The target is the regulatory protein TetR from Bacteroidota.

Target sequence: MTKSQKAILESAKALFWKYGLKKVTVEEICEQADVSKMTFYRRFVNKEHAAEEILEAILEDNLRRYSAIMDEKKPFPEKINEVLKLKHQESKNISKEFINEILTEDGSALSELVEKHTLKSYKVMIADFEKAKKEGWVRKDLKPEFIMDMLGVIRTKMQDEHFLKMFKSIDEAIMELSNFFFYGIFVKR

Starting nanobody, numbered sequentially along the chain: QVQLVESGGGLVQPGGSLRLSCAASGFTVDDYGMGWFRQDPGKEREFVAALKQFTDKTAYADSVKGRFTISRDNAKNTLYLQMNNPKPEDTAVYYCARLELFPPNLRTAKAHYWGQGTQVTVSS

The predicted pose of the binder on its target:
Amino acid sequence: MTKSQKAILESAKALFWKYGLKKVTVEEICEQADVSKMTFYRRFVNKEHAAEEILEAILEDNLRRYSAIMDEKKPFPEKINEVLKLKHQESKNISKEFINEILTEDGSALSELVEKHTLKSYKVMIADFEKAKKEGWVRKDLKPEFIMDMLGVIRTKMQDEHFLKMFKSIDEAIMELSNFFFYGIFVKR
Amino acid sequence: QVQLVESGGGLVQPGGSLRLSCAASGFTVDDYGMGWFRQDPGKEREFVAALKQFTDKTAYADSVKGRFTISRDNAKNTLYLQMNNPKPEDTAVYYCARLELFPPNLRTAKAHYWGQGTQVTVSS
């Protein structure tokens, strides 16, 4: 990856995270990256193409880091504590505008990317939870269907303006929901 | 490419039966919530039935409950609507749809991928 390509991606990510995809222009990305529009279009068809590449890389890295935590040889509650720290770190500096854009299913290539990743992450998480059940950390009566329903509720709440107004920031809201879910599935005592 | 192709529509007598099929490509039908919707000319599409991803859980419009059955065949990647005891008011264009991921309410789940539709006409 060239120096210019890295500069474009870093600029685009910072702008998309702060303002959302719709409000950001290719001109703004290029100005912040100190590159020409020609250099941008040589690599990317449009800002949506850049957003897809950025988001795909981040989502795959997040899943790799989650899986690395789950592969560690330690008690499951300690692994979950590490996952929550990772999720908090990942959620910083992300605007509600961008969150709403990536959670809205509208048939776009970006939407399809997020849906495929969400589905992949769900399958990985269920496998880890089933393993944790066998090891005695997760309640045996926890149904995969309930986990699926809770993920749907979480997605809905992250697009609910009344809910989000309870919190100072998106990362605070994400962490409240995540803590509630993860600490609600452990075996008592 | 996500594609949904309905088939099995046609003319049916009241009290008879008809089975609609929806062949899906570009995704695995078990991975998503799937639904059937129908539309009269000049009206909005209305919910008929839905099947929850990864499960056998279903939802039906009150008007078809007990008469219609939604199902899927994962080996054929196909969704079905078995229409038993159809009534003249069931006459409509029927659409297969892929629903949003993990909808909290299956009856009100949004759909953004649709088939072309198949006409069902119940003779009076």
């Amino acid at each position: 990856m060239t120096k210019s390509q890295k500069a474009i991606l870093e600029s685009a990510k910072a702008l998309f995270w702060k303002y959302g995809l719709k409000k950001v222009t290719v001109e703004e990305i290029c100005e912040q990256a100190d590159v020409s529009k020609m250099t941008f279009y040589r690599r990317f068809v449009n800002k949506e193409h850049a957003a897809e590449e950025i988001l795909e890389a981040i989502l795959e890295d997040n899943l790799r880091r989650y899986s690395a935590i789950m592969d560690e040889k330690k008690p499951f509650p300690e692994k979950i504590n590490e996952v929550l720290k990772l999720k908090h770190q990942e959620s910083k500096n992300i605007s509600k505008e961008f969150i709403n854009e990536i959670l809205t299913e509208d048939g776009s290539a970006l939407s399809e990317l997020v849906e495929k990743h969400t589905l992949k992450s769900y399958k990985v998480m269920i496998a880890d939870f089933e393993k944790a059940k066998k090891e005695g950390w997760v309640r045996k009566d926890l149904k995969p269907e309930f986990i699926m329903d809770m993920l749907g509720v979480i997605r809905t709440k992250m697009q609910d303006e009344h809910f989000l107004k309870m919190f100072k920031s998106i990362d605070e809201a994400i962490m409240e929901l995540s803590n509630f879910f993860f600490y609600g599935i452990f075996v008592k005592r | 490419q996500v594609q949904l192709v309905e088939s099995g529509g046609g003319l049916v007598q009241p009290g008879g039966s008809l089975r609609l099929s929806c062949a899906a490509s570009g995704f695995t039908v078990d991975d998503y919530g799937m639904g059937w919707f129908r539309q009269d000319p000049g009206k909005e599409r209305e919910f008929v039935a839905a099947l929850k991803q990864f499960t056998d859980k279903t939802a039906y419009a009150d008007s078809v409950k007990g008469r219609f059955t939604i199902s899927r065949d994962n080996a054929k990647n196909t969704l079905y609507l078995q229409m038993n005891n159809p009534k003249p008011e069931d006459t409509a264009v029927y659409y297969c749809a892929r629903l949003e991921l993990f909808p909290p309410n299956l009856r009100t789940a949004k759909a953004h991928y649709w088939g072309q539709g198949t006409q069902v006409t119940v003779s009076s």

Nothing here has been assayed: the structures and the effects on binding are all a model's predictions.

Think of F102L as a predicted downgrade to binding. In the starting design, Phe102 in the binder's CDR3 rests against the target's Thr118, Tyr122, Met148 and Leu151. With leucine there, the model cannot place the nanobody reliably, so the new contacts are unknown. This largely nonpolar patch may need the breadth of an aromatic ring. The starting design remains the incumbent.

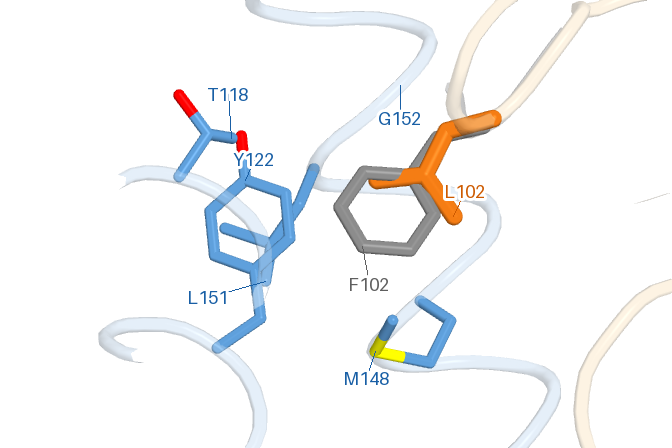
F102L near the target's Thr118, Tyr122, Met148 and Leu151, with the old side chain gray, the new one orange and target residues blue. In every panel, a dashed line is a polar contact in that particular model; a bond that most other predictions lack is treated as absent in the text.

For L101I, the predicted binding call is an improvement over the incumbent. Isoleucine at this CDR3 position keeps leucine's packing against the target's Glu115, Thr118 and Leu119 and also reaches Arg155, although the backbone hydrogen bond to target Glu105 is lost. Nearby, binder Glu100 no longer sits close to the like charge of Glu105, and binder His112 trades its bond to that residue's backbone for bonds to target Asp106 and Glu115. The branched side chain may seat the loop better. The change is carried forward.

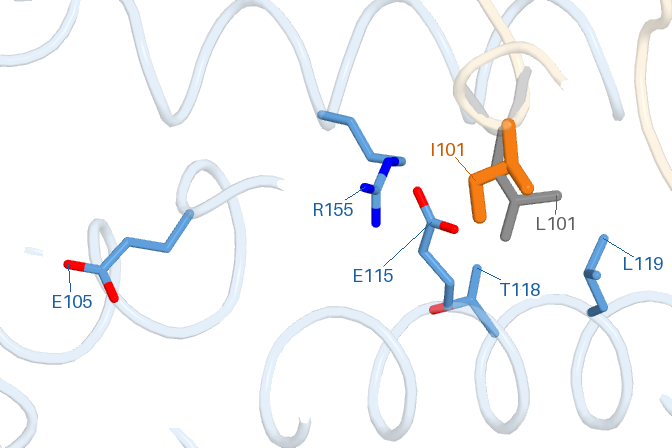
L101I with the target's Glu105, Glu115, Thr118, Leu119 and Arg155.

Modelled engagement of the target by the F54H+T55N+R98Y variant wanes sharply, and no dependable pose emerges. In the incumbent's CDR2, Phe54 lies against the target's Leu119, Tyr122 and Lys123, while Thr55 only grazes Met148. In CDR3, Arg98 forms salt bridges with target Glu112 and Glu115, which tyrosine cannot do. Losing that charge and making position 54 more polar are both plausible causes, but the variant does not separate them.

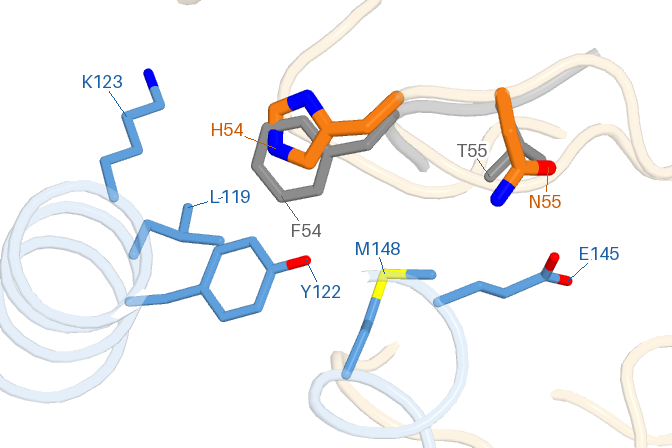
F54H and T55N laid onto the earlier design's pose, beside the target's Leu119, Tyr122, Lys123 and Met148.

Y32Q is likely a setback for predicted binding. Tyr32 in the binder's CDR1 packs against target Leu119, whereas glutamine only brushes that residue and Glu115. Binder His112 also loses its hydrogen bond to Glu115. A flexible polar side chain is probably a poorer cover for the leucine than a flat ring.

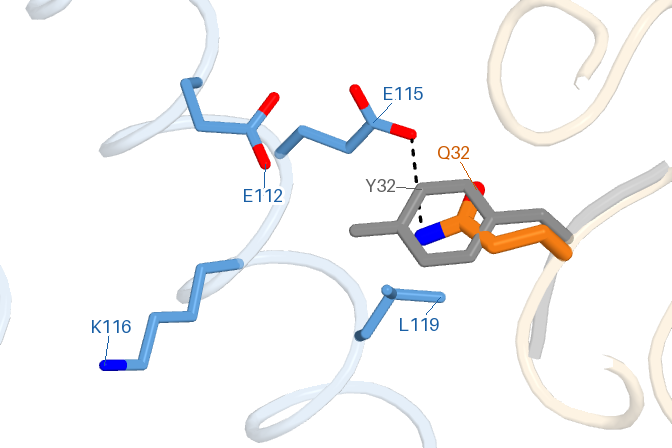
Y32Q near the target's Glu115 and Leu119.

Computed against the incumbent, F102Y comes out strongly negative for binding. The binder's Phe102 now touches target Leu119 as well as Thr118, Tyr122, Met148 and Leu151, and the tyrosine variant has no trustworthy pose. Only a hydroxyl is added, which suggests that the site lacks either room or a partner for it. Taken with the leucine result, this points to a need for both shape and nonpolar character.

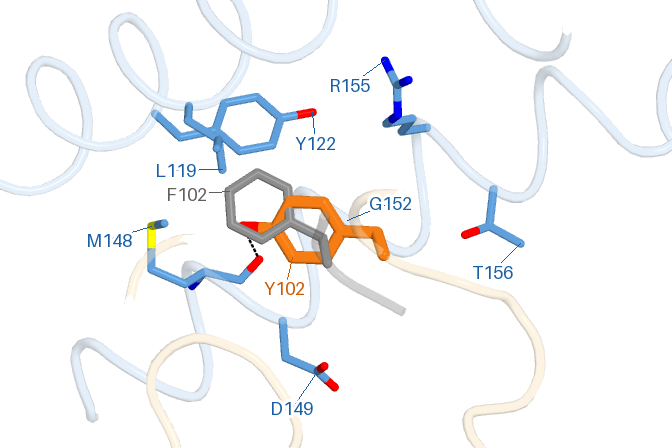
F102Y among the target's Leu119, Tyr122, Met148, Gly152 and Arg155.

The predicted outcome for D31Y is a large loss of affinity. Asp31 in the binder's CDR1 forms a salt bridge with target Lys123, and tyrosine replaces that charge with a bulky ring. The model finds no settled arrangement for the complex, so lost attraction and crowding both remain possible explanations.

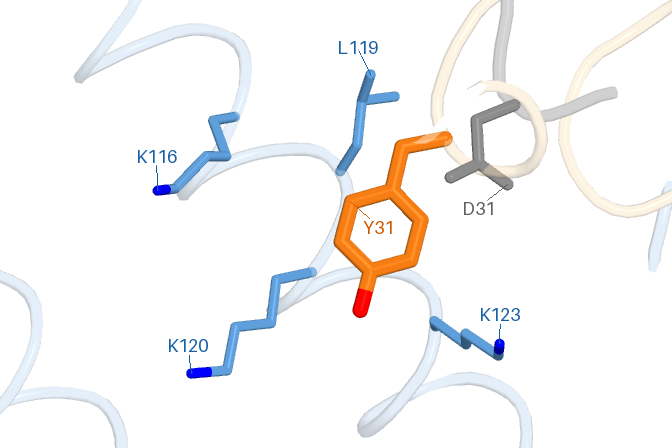
D31Y beside the target's Lys116, Leu119, Lys120 and Lys123.

Think of H112R as an upgrade to predicted binding. The binder's His112, in CDR3, hydrogen-bonds to target Asp106 and Glu115. Arginine forms a salt bridge with Glu115, packs against Glu105, and hydrogen-bonds to Ser111 and the Glu105 backbone, all on the target. A long, positively charged side chain seems to suit this acidic area, even at the cost of approaching target Arg155. Elsewhere, binder Asp31 gains contact with target Leu119, and binder Pro104 with target Gly152. This variant becomes the incumbent.

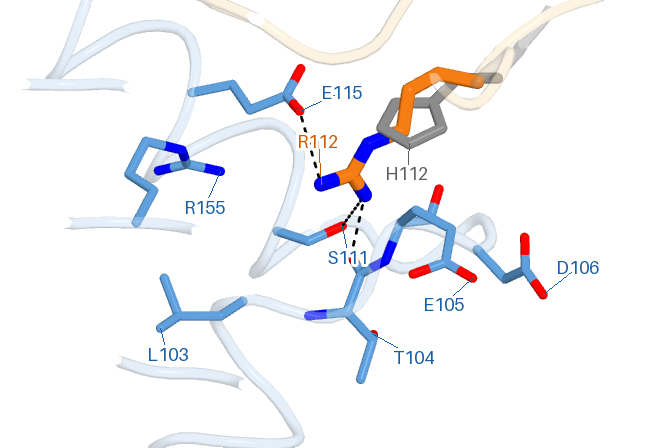
H112R with the target's Glu105, Asp106, Ser111, Glu115 and Arg155.

With F54L, the model calls binding improved relative to the incumbent. Phenylalanine at this CDR2 position touches the target's Leu119, Tyr122, Lys123 and Met148, while leucine keeps only Tyr122 and Met148. Binder Lys52 also stops packing against Met148. The contacts alone do not explain the gain, though a smaller nonpolar side chain may fit more comfortably. Leu54 is kept.

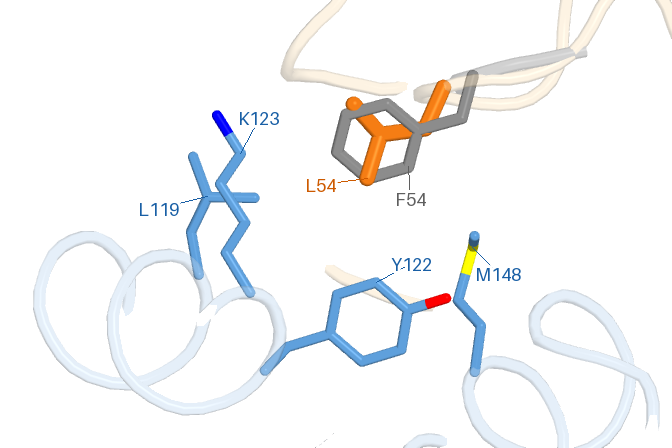
F54L near the target's Leu119, Tyr122, Lys123 and Met148.

Predicted engagement of the target weakens with D31L. Leucine packs against target Leu119 and Lys120 but cannot keep the salt bridge to Lys123, which passes to binder Asp30. Other contacts shift too: binder Gln53 and Leu54 meet target Leu119, but Leu54 leaves target Tyr122 and binder Ile101 leaves target Thr118. Both uncharged replacements of Asp31 fare worse, suggesting that an acid here helps align the interface in a way its neighbor cannot.

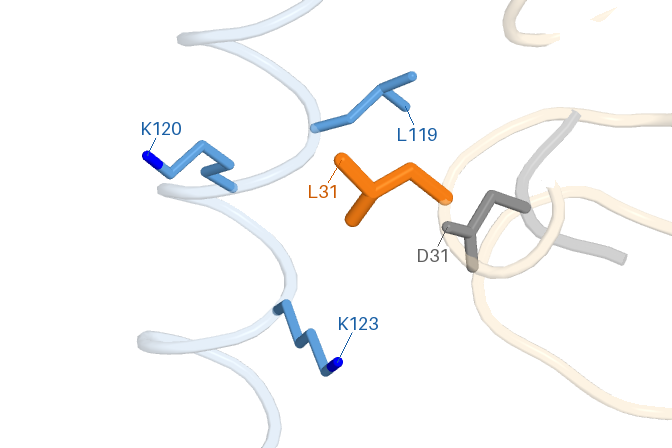
D31L with the target's Leu119, Lys120 and Lys123.

P104I is likely a wash for computed binding. Proline at this CDR3 position sits against the target's Gly152 and Val153, and isoleucine extends the contact to Thr156. Binder Ile101 gains a backbone hydrogen bond to target Glu115, while binder Thr55 loses contact with target Glu145. The added packing brings no clear benefit, and the incumbent stands.

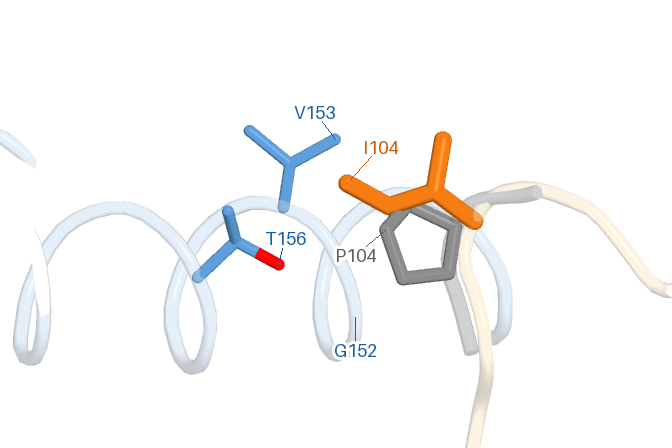
P104I against the target's Gly152, Val153 and Thr156.

Compared with the incumbent, M34T+P104I+N105D computes as positive for binding. The binder's Ile104 packs against target Val153 and Thr156, giving up proline's contact with Gly152, and Ile101 again bonds through its backbone to target Glu115. Neither position 34 in CDR1 nor position 105 in CDR3 makes lasting contact with the target, before or after. Since P104I alone is neutral, the gain appears to need at least one of the other changes, perhaps through loop shape or overall charge, but the contacts do not reveal which. All three go forward.

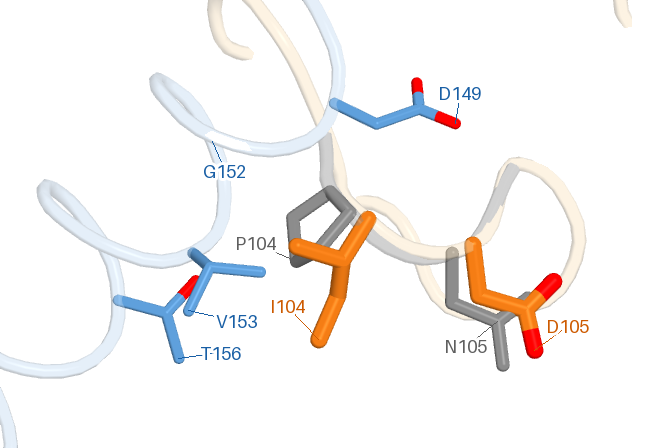
P104I and N105D near the target's Asp149, Gly152, Val153 and Thr156.

For Q53M+F102L+A111P, the prediction is a loss of affinity. Methionine at CDR2 position 53 packs against target Met148, which glutamine only skims. In CDR3, Leu102 holds target Met148 and Leu151 but loses Thr118 and Tyr122, and Pro111 drops alanine's faint contact with target Asp106. Binder Ile101 also loses its backbone bond to target Glu115 and its packing on Leu119, which binder Leu54 now touches. F102L is a reasonable suspect given its earlier result, although the changes are not separated here.

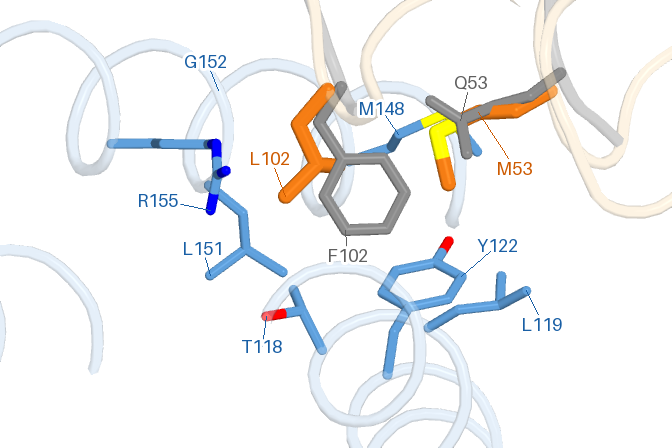
F102L and Q53M among the target's Thr118, Tyr122, Met148 and Leu151.

Think of K110R as neutral for predicted binding. The binder's Lys110, in CDR3, only just reaches target Thr104 and Asp106. Arginine packs against Thr104, forms a salt bridge with Asp106 and hydrogen-bonds to the backbone of target Leu103. Binder Arg112 also ends up clear of target Arg155. These favorable-looking contacts do not translate into a gain, possibly because polar contacts at the rim compete with water. Lys110 stays.

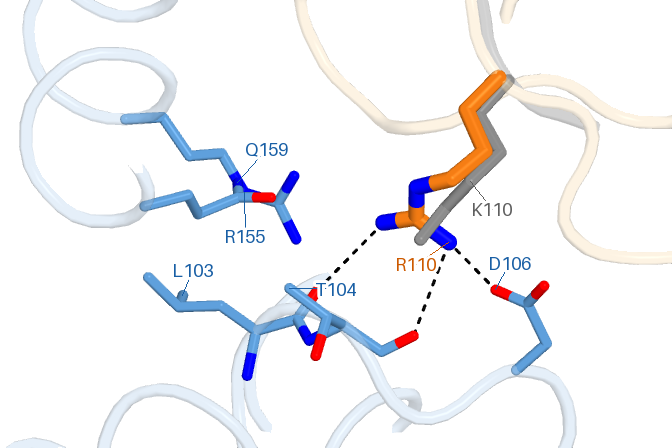
K110R beside the target's Leu103, Thr104 and Asp106.

The computed call on F102L+R107K+A111P, all in CDR3, is weaker binding than the incumbent's. Of phenylalanine's partners on the target, Leu102 retains only Leu151. Binder position 107 has no steady contact as either arginine or lysine, and Pro111 has none either. Once more, binder Ile101 loses its bond to target Glu115 and its contact with Leu119. Thinner packing around position 102 could account for the result, but the other changes may contribute.

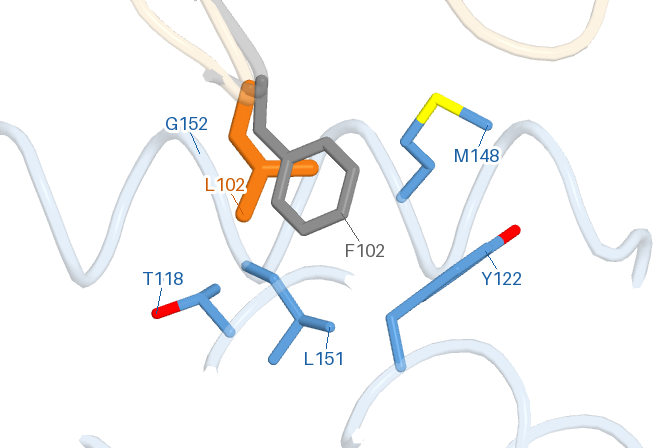
F102L from the combined variant, with the target's Thr118, Tyr122, Met148 and Leu151.

With F102L alone, modelled engagement of the target wanes. The binder's Leu102 still reaches target Met148 and Leu151 but no longer touches Thr118 or Tyr122. This change is therefore enough to lower predicted binding in the incumbent, as in the starting design, probably because leucine cannot span the patch that the ring covers. Phe102 is retained.

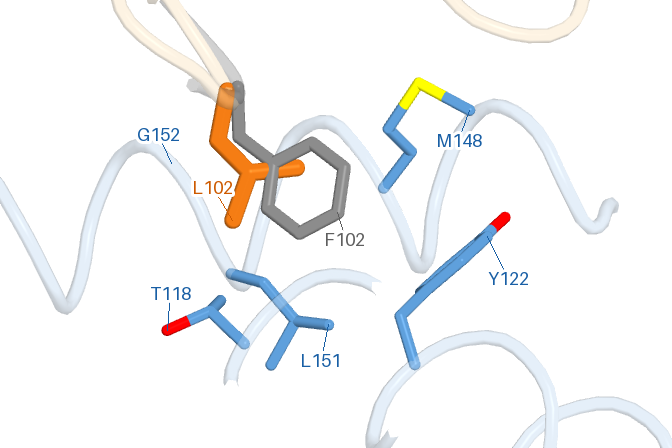
F102L on its own, near the target's Thr118, Tyr122, Met148 and Leu151.

The best design overall carries M34T+F54L+L101I+P104I+N105D+H112R. It is predicted to bind far better than the starting nanobody, and its interface is modelled with confidence.

Final sequence: QVQLVESGGGLVQPGGSLRLSCAASGFTVDDYGTGWFRQDPGKEREFVAALKQLTDKTAYADSVKGRFTISRDNAKNTLYLQMNNPKPEDTAVYYCARLEIFPIDLRTAKARYWGQGTQVTVSS

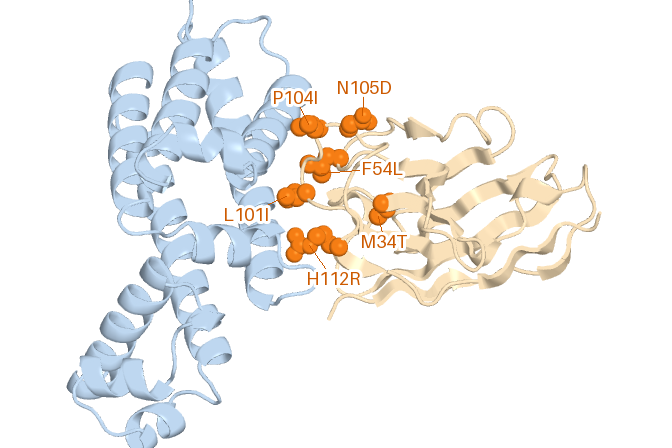
The whole final complex, with the target pale blue, the binder pale orange and the side chains that differ from the start as orange spheres.

For this target, the predictions favor well-fitted nonpolar side chains on the helical surface formed by its Thr118, Leu119, Tyr122, Met148 and Leu151. On the binder, that means phenylalanine at 102, isoleucine at 101, leucine at 54 and tyrosine at 32. Position 104 accepts either proline or isoleucine, and the favored design pairs isoleucine with Thr34 and Asp105, whose separate contributions are unresolved.

Around that core, they favor complementary charges. Binder Asp31 pairs with target Lys123, and binder Arg112 with target Asp106 and Glu115. Binder Arg98 pairs with target Glu112 and Glu115, binder Lys52 pairs with target Asp149, and binder Tyr113 hydrogen-bonds to target Glu112. These last three persist from the starting design, but none is tested on its own.

The predictions argue against shrinking Phe102 to leucine or adding a hydroxyl to it, against replacing Asp31 with an uncharged hydrophobic residue, and against trading Tyr32 for glutamine. F54H+T55N+R98Y is also disfavored as a set. Extra contacts are an unreliable guide here: those added by K110R leave predicted binding level, while F54L improves it with a smaller footprint.